The target is a bacterial protein containing a polymerase beta nucleotidyltransferase domain, and the sequence here may be just one domain of it. Its binding site spans helices, strands and loops, mixing exposed hydrophobic side chains with many acidic ones.

Target sequence: MELKYYPADKLKEEILKILNKYLDLSKYKVFFFGSRVYGNFDDRGDVDVGIEGPEIPVEIKFKIEEELENLPILYKIDFVDFNNVDEDFKKIAKKKVEYIN

The binder is a nanobody of 126 residues, which starts as: EVQLVESGGGLVQPGGSLRLSCAASGFNFSKFQMYWVRQAPGKGLEWVATISSSGSSTYYVDSVKGRFTISRDNAKKSLYLQMNSLRAEDTAVYYCARYEHVLISPPFDYRAKLYRGQGTLVTVSS

Modelled complex:
């Protein structure tokens, strides 16, 4: 995955830093998915981040989303808990992913 | 087909209580976190409360904390909102809701979609 206005490796580090505040990341798979992984993207479109693993408390998801929103970047991060998607979405979205952790 | 049917609304005096119910069908209810949202007359939708898929965690908008309790029964595919110490500003249509990520036309674009029922009216008035 490439980003026109921010180093992708720096973004990975910032995402993992935020997640690690709240989650034991050894229990989770975190990945980029969506149009940016497929190479068909708008430079200002969302960056799609998926997570799979144990159930995350809803308060923790709100805190994670708030910190991701506050990152000083042009991209909006769409944080998707893959425990909360239907099986068809999950199957299609996971055909091509870029693992972060 | 996702269906959500709210009930339990009515007219109540300030300080009163109501318990809202939502019957869910057409999806694996126990897999999804659920929401109560409300719409006051002439206003947009306001998020009220969220509960995790297992029911183990909850989160509320500040204006209802300590007065409202969201709960679920996964065996009965039901969602509840216990509303205590009701105030005039709680007057609204209340909706049981679920967000779902829906694939749209190629390339693999998607968006979050709100599924909700018809709503149940709560009126708090003396």
């Amino acid at each position: 995955m490439e980003l026109k206005y921010y180093p992708a490796d720096k973004l990975k580090e910032e995402i993992l830093k935020i997640l690690n505040k709240y989650l034991d990341l050894s229990k989770y798979k975190v990945f980029f998915f969506g149009s940016r992984v497929y190479g068909n993207f708008d430079d200002r479109g969302d960056v799609d981040v998926g997570i799979e693993g144990p159930e995350i408390p809803v308060e923790i998801k709100f805190k994670i989303e708030e910190e991701l929103e506050n990152l000083p970047i042009l991209y909006k991060i769409d944080f998707v808990d893959f425990n909360n998607v239907d099986e068809d979405f999950k199957k299609i979205a996971k055909k091509k992913v870029e693992y972060i952790n | 087909e996702v269906q959500l049917v709210e009930s339990g609304g009515g007219l109540v005096q300030p300080g009163g209580s109501l318990r809202l119910s939502c019957a869910a069908s057409g999806f694996n209810f126990s897999k999804f976190q659920m929401y109560w949202v409300r719409q006051a007359p002439g206003k947009g939708l306001e998020w009220v409360a969220t509960i995790s898929s297992s029911g183990s965690s909850t989160y509320y908008v500040d204006s209802v904390k300590g007065r409202f309790t969201i709960s679920r029964d996964n065996a009965k595919k039901s969602l509840y909102l216990q509303m205590n110490s009701l105030r005039a500003e709680d007057t609204a249509v209340y909706y049981c809701a679920r967000y779902e990520h829906v694939l749209i036309s190629p390339p693999f674009d998607y968006r979050a979609k709100l599924y909700r029922g018809q709503g149940t009216l709560v009126t708090v008035s003396s």

Numbering is sequential along each chain, without an antibody scheme. The binder's CDR1 lies against the target's N84 to E87, CDR2 follows the stretch from E55 to F62, and CDR3 covers a hydrophobic patch around F89. However plausible they seem, all the structures and binding effects here are computed predictions, and none is measured. Each mutant is compared with the incumbent, the best design so far.

The binder's H101, in CDR3, rests against the target's V80 and F89. Tighter or looser binding after H101I? Much looser, by prediction. The mutant has no reliable modelled placement, so we can only infer that a branched side chain replaces a flat ring poorly here.

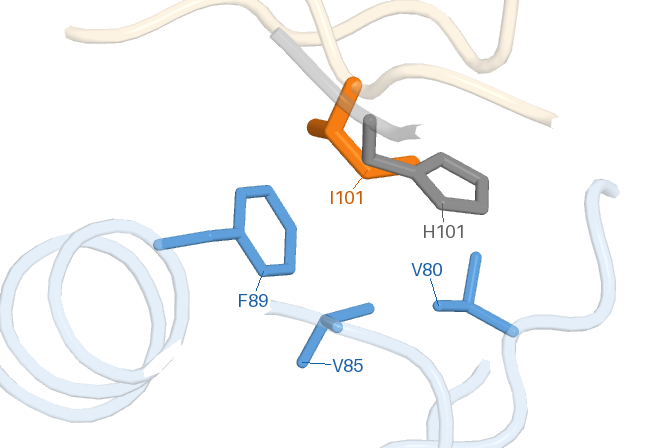
H101I is shown with the old side chain in gray, the new one in orange, and the target's V80, V85 and F89 in blue. Dashes in these pictures mark polar contacts in a single prediction; the description keeps to bonds found in a majority of the models.

Consider F32K/S52Y, where F32 lies along the target's N84, V85 and D86, and S52 hydrogen-bonds to its E55. Does the pair raise, lower, or preserve binding? It lowers predicted binding sharply and leaves the binder's position uncertain. Lost aromatic packing or crowding by tyrosine could each be responsible.

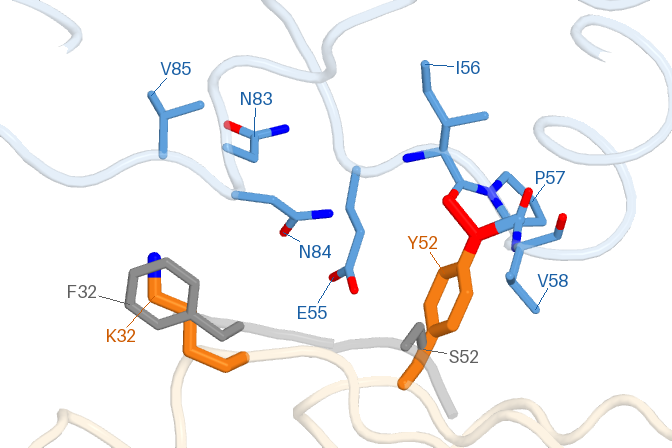
F32K/S52Y is shown with the target's E55 to V58 and N83 to V85.

S53, in CDR2, only grazes the target's E55. If S53H were the only difference from the incumbent, would binding remain the same? No, it would be expected to decrease. No dependable structure emerges, but there may be too little room for a ring in this turn.

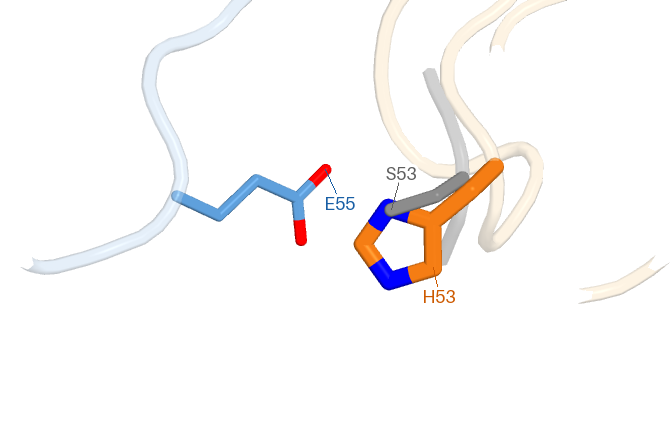
S53H appears beside the target's E55.

L103, in CDR3, leans on the target's I92. Does L103I weaken the interaction? No, the modelled interaction tightens, and this mutant becomes the incumbent. I103 reaches both F89 and I92 of the target. The binder's F108 also gains contact with the target's F33 and F89, and the backbone of its K31 hydrogen-bonds to the target's N84. Moving the side chain's branch point probably seats the loop better on the hydrophobic patch.

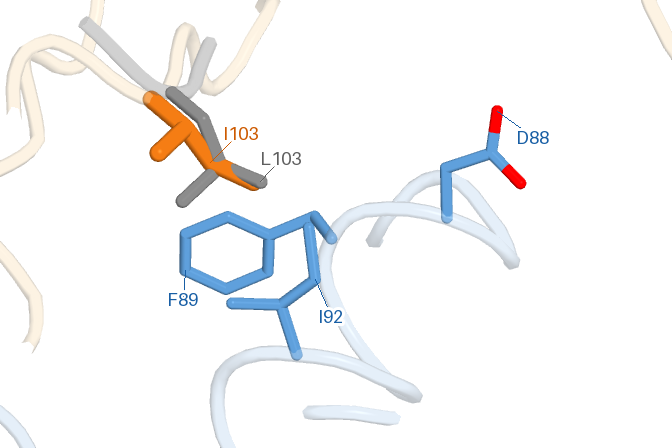
L103I is drawn with the target's D88, F89 and I92.

S53 now brushes the target's E55 and N84, while S57 sits against its P57 and hydrogen-bonds to the backbone of its V58. Is S53H/S57T harmful or helpful to the complex? Very harmful, the prediction says, with no clear binding geometry. S53H is already unfavorable alone, and threonine's extra methyl may add crowding, though its share is not isolated.

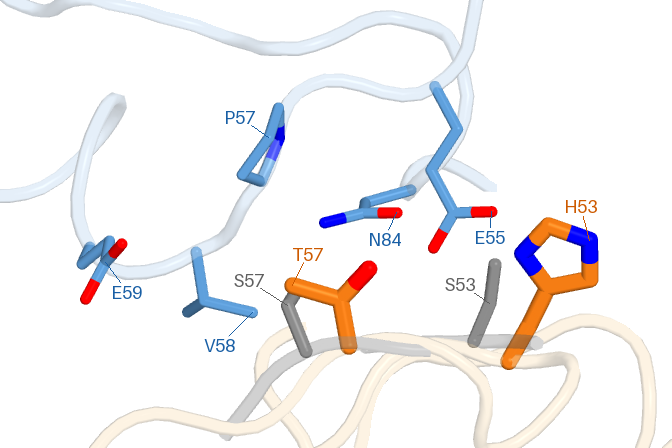
S53H/S57T is shown with the target's E55, P57, V58, E59 and N84.

F32 covers the target's N84 to D86, and T50 touches its V58. Can F32H/T50F be regarded as beneficial for engagement of the target? No, it is predicted to be strongly detrimental. The complex cannot be modelled with confidence. Histidine may pack less well at position 32, or phenylalanine may overfill the space at 50.

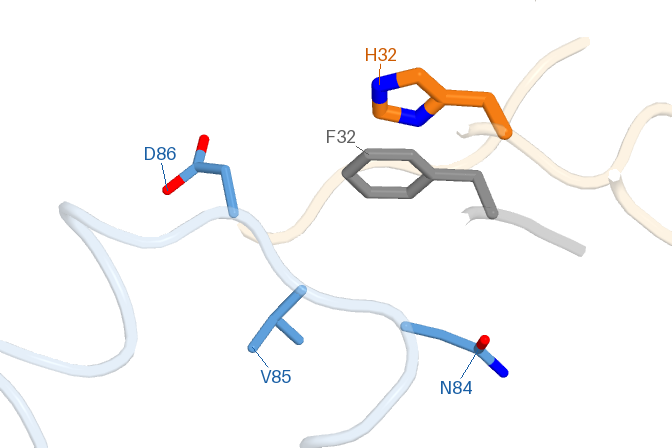
F32H is drawn against the target's N84, V85 and D86.

In the incumbent, H101 contacts the target's V85 and F89. Y110 lies against the target's F33, F89, D48 and D78, hydrogen-bonding to both aspartates. Tighter or looser binding after H101Y/Y110H? Neither, really, as computed, so the incumbent stays. Y101 adds contact with the target's V80, whereas H110 loses both hydrogen bonds. The binder's F108 trades the target's F33, G34 and F89 for S35. A gain at one position may be cancelling a loss at the other.

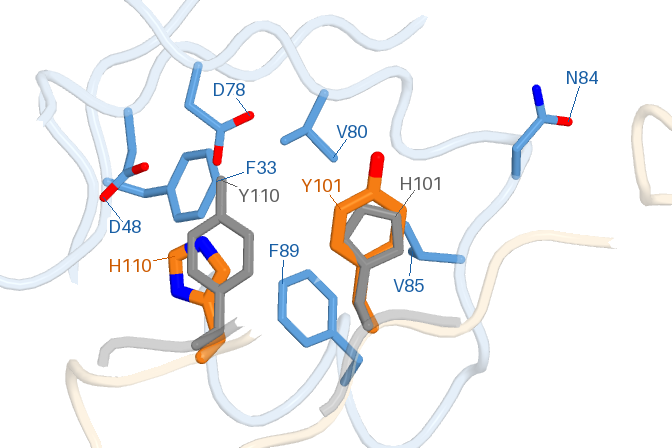
H101Y/Y110H appears among the target's F33, D48, D78, V80, V85 and F89.

Consider S57F, which replaces the serine that meets the target's P57 and the backbone of V58. Does it raise, lower, or preserve binding? It lowers predicted binding greatly, and the binder finds no convincing position. Phenylalanine has no hydroxyl to offer that backbone and is probably too large for so close an approach.

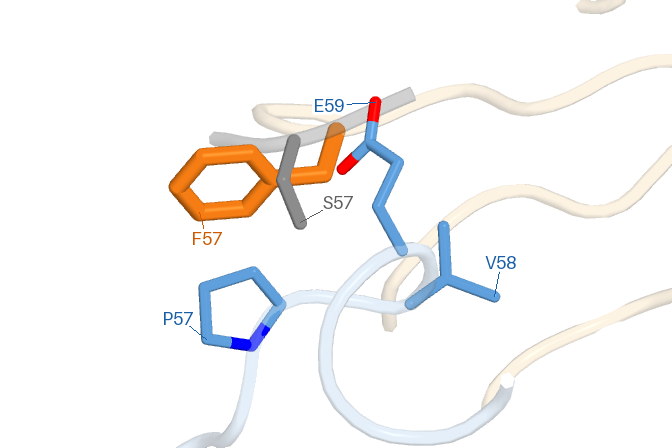
S57F is shown beside the target's P57, V58 and E59.

S56 skims the target's E55, and P107 rests on its Y38. If S56A/P107D were the only difference from the incumbent, would binding remain the same? No, it would be expected to increase, and both substitutions carry forward. A56 still only skims E55, while D107 leaves Y38 and lightly touches the target's S35. The binder's S52 gains packing against E55, and its Y110 loses the hydrogen bond to the target's D78. These contacts do not readily explain the gain.

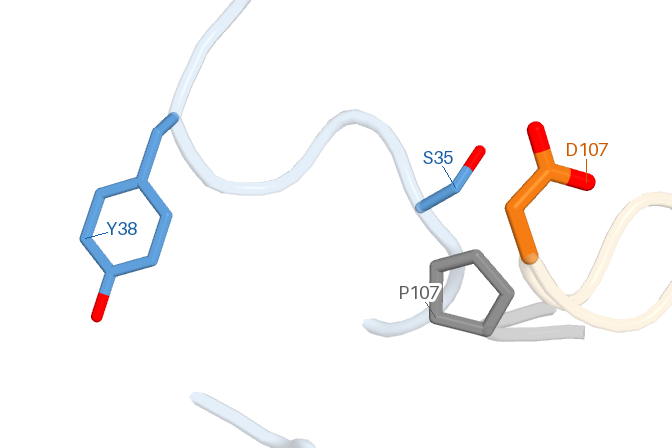
P107D is drawn with the target's S35 and Y38.

D109, in CDR3, makes only glancing contact with the target's S35. Does D109T weaken the interaction? No, the modelled interaction is essentially unaffected, and the incumbent keeps D109. Threonine touches S35 just as lightly, suggesting that little depends on this charge.

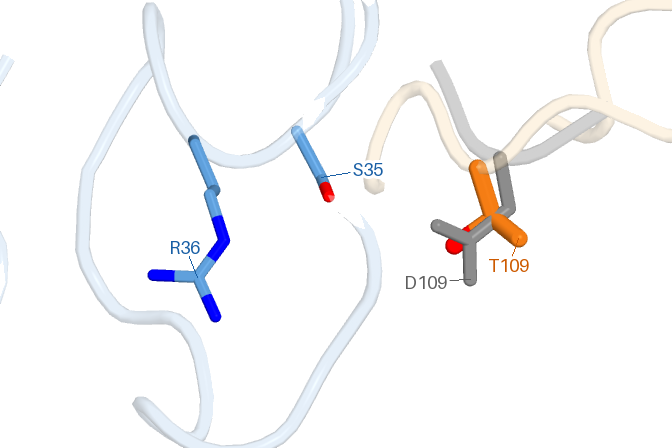
D109T appears near the target's S35 and R36.

F32 still spreads across the target's N84, V85 and D86. Is F32N harmful or helpful to the complex? Harmful, according to the prediction. N32 retains only a faint contact with N84. Because this substitution comes alone, it gives direct reason to think that the broad ring supplies packing that a small amide cannot, even on a partly polar surface.

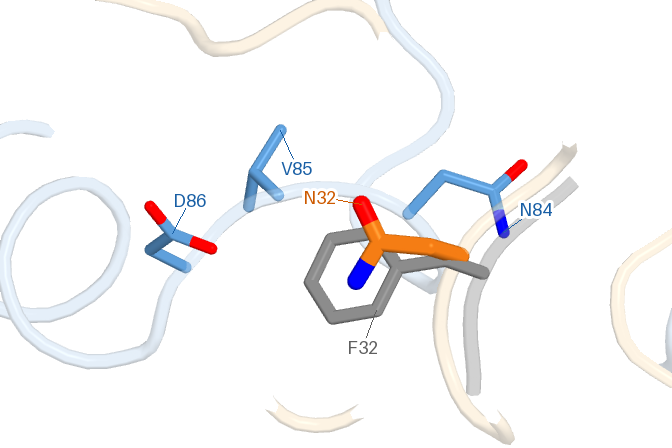
F32N is shown with the target's N84, V85 and D86.

H101 now touches the target's V80, V85 and F89, while R111, also in CDR3, has no lasting contact. Can H101Y/R111E be regarded as beneficial for engagement? Yes, it is predicted to be beneficial, and the pair enters the incumbent. Y101 keeps the same partners, E111 has no steady partner either, and the binder's D107 picks up the target's N40. Tyrosine may suit the hydrophobic patch better, or the charge reversal may reposition the loop; neither can be credited alone.

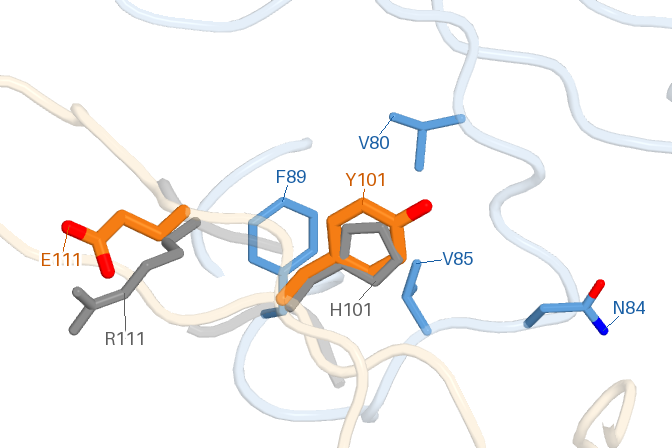
H101Y/R111E is drawn with the target's V80, N84, V85 and F89.

S57 holds its place at the target's P57 and V58, and Y101 lies on its V80, V85 and F89. Tighter or looser binding after S57R/Y101D? Far looser in the prediction, with no trustworthy arrangement of the partners. Burying a carboxylate among hydrophobic side chains is usually costly, and arginine may crowd position 57.

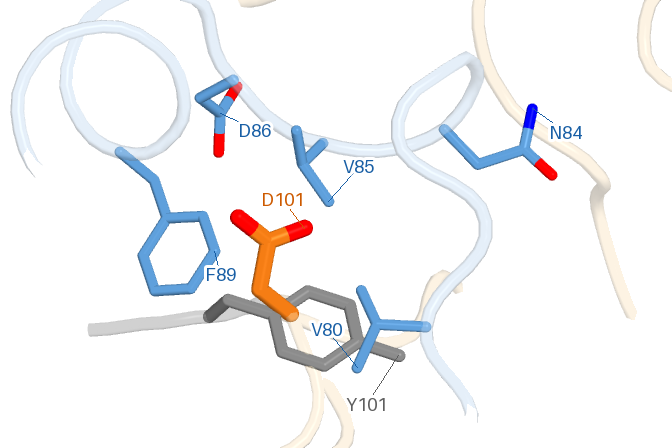
Y101D, laid onto the earlier design's pose, is shown with the target's V80, N84, V85, D86 and F89.

Consider S54F/Y59F in CDR2. S54 hydrogen-bonds to the target's E55 through both backbone and side chain, and Y59 rests on its E59 and F62. Does the pair raise, lower, or preserve binding? It lowers it, as computed. F59 keeps the tyrosine's partners, but F54 scarcely reaches E55, and the binder's S52 loses its packing there. The lost hydrogen bonds are the likelier cause, although the substitutions are not tested separately.

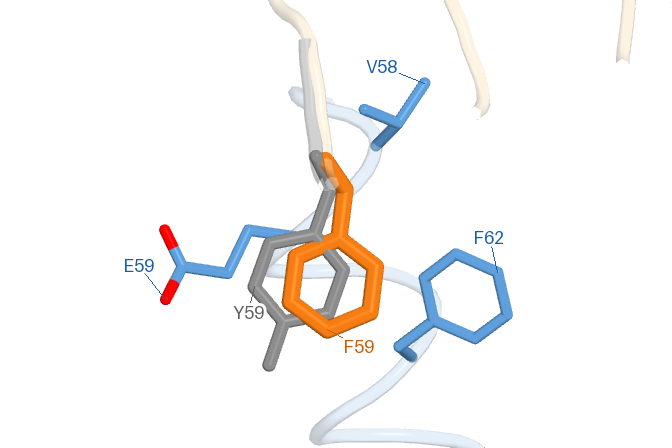
Y59F appears with the target's V58, E59 and F62.

Q33, in CDR1, touches the target's V58 and hydrogen-bonds to its K61. If Q33W were the only difference from the incumbent, would binding remain the same? No, it would be expected to fall steeply. The mutant's placement is unresolved, but the indole is probably too bulky, and it cannot accept lysine's hydrogen bond as glutamine does.

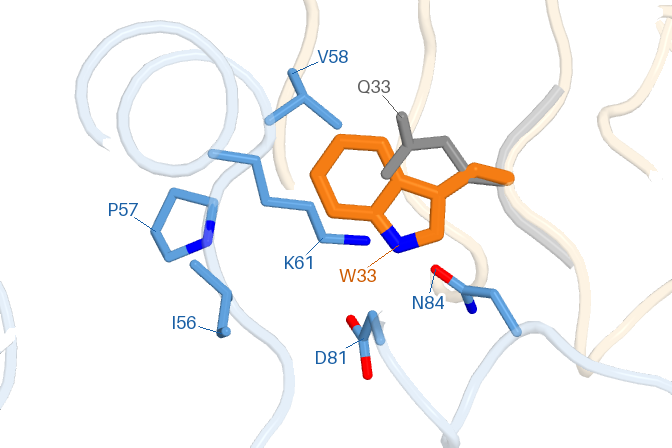
Q33W, laid onto the earlier design's pose, is drawn with the target's V58, K61, D81 and N84.

K31 forms a salt bridge with the target's E87, contacts its N83, and hydrogen-bonds with its N84 and V85. S52 presses against the target's E55 and hydrogen-bonds to it. Does K31F/S52Y weaken the interaction? Yes, it is predicted to weaken it severely, leaving no well-defined complex. Losing the salt bridge is a plausible cause, but so is S52Y, which also features in the unfavorable F32K/S52Y.

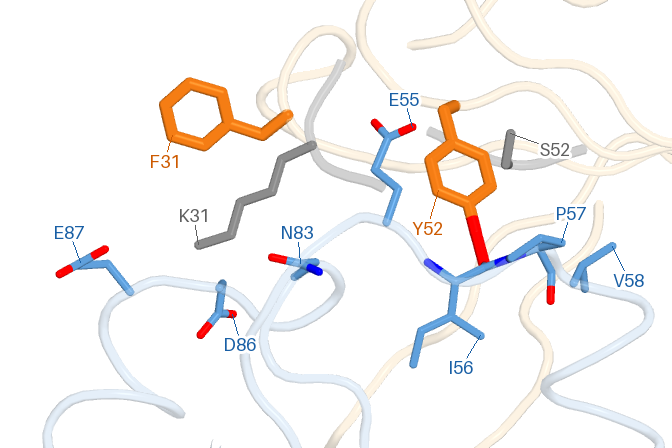
K31F/S52Y is shown with the target's E55 to V58, N83, D86 and E87.

Q33 still meets the target's V58 and K61, and S53 now hydrogen-bonds to its E55. Is Q33D/S53G harmful or helpful to the complex? Helpful, by prediction, and this mutant becomes the incumbent. D33 forms a salt bridge with K61 and both packs against and hydrogen-bonds to the target's N84, while G53 bonds to E55 through its backbone. There are costs: D33 sits near the target's like-charged D81, the binder's K31 loses its backbone bond to N84, and its D107 releases the target's N40. The new pairing may outweigh these, and glycine may ease the turn, but their contributions cannot be separated.

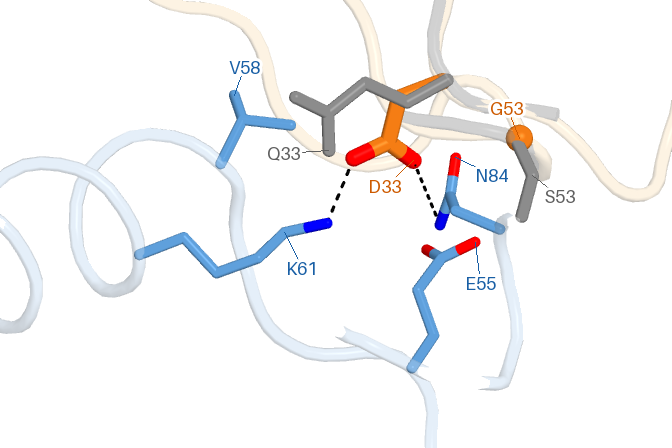
Q33D/S53G appears with the target's E55, V58, K61 and N84.

The best design overall thus carries Q33D/S53G/S56A/H101Y/L103I/P107D/R111E. It is predicted to bind far better than the starting nanobody, and its interface is modelled with confidence.

Final sequence: EVQLVESGGGLVQPGGSLRLSCAASGFNFSKFDMYWVRQAPGKGLEWVATISGSGASTYYVDSVKGRFTISRDNAKKSLYLQMNSLRAEDTAVYYCARYEYVIISPDFDYEAKLYRGQGTLVTVSS

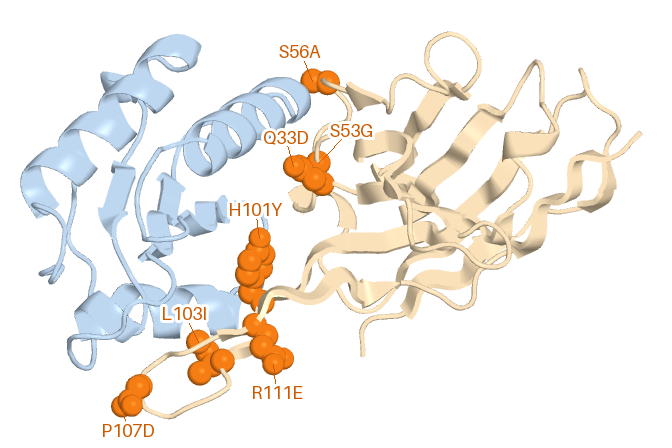
The final complex is shown with the target in pale blue, the binder in pale orange, and side chains that differ from the start as orange spheres.

What, then, does this target want from a binder? In CDR1, the predictions favor an aromatic ring between two charges: K31 for the target's E87, F32 across its N84 to D86, and D33 for its K61 and N84. In CDR2, they favor small residues that can hydrogen-bond, with S52, G53 and S54 around the target's E55 and S57 at the backbone of its V58. Alongside, the binder's W47 and Y59 cover the target's F62.

In CDR3, they favor hydrophobic packing around the target's F89, with a ring at binder position 101 and isoleucine at 103. The binder's F108 meets the target's Y38 and I92, and its Y110 combines packing with a hydrogen bond to the target's D48. The predictions argue against bulky residues at binder positions 33, 53 and 57, and less certainly at 50, 52 and 54, where these appear only in pairs. They also argue against giving up the phenylalanine at 32 or the ring at 101.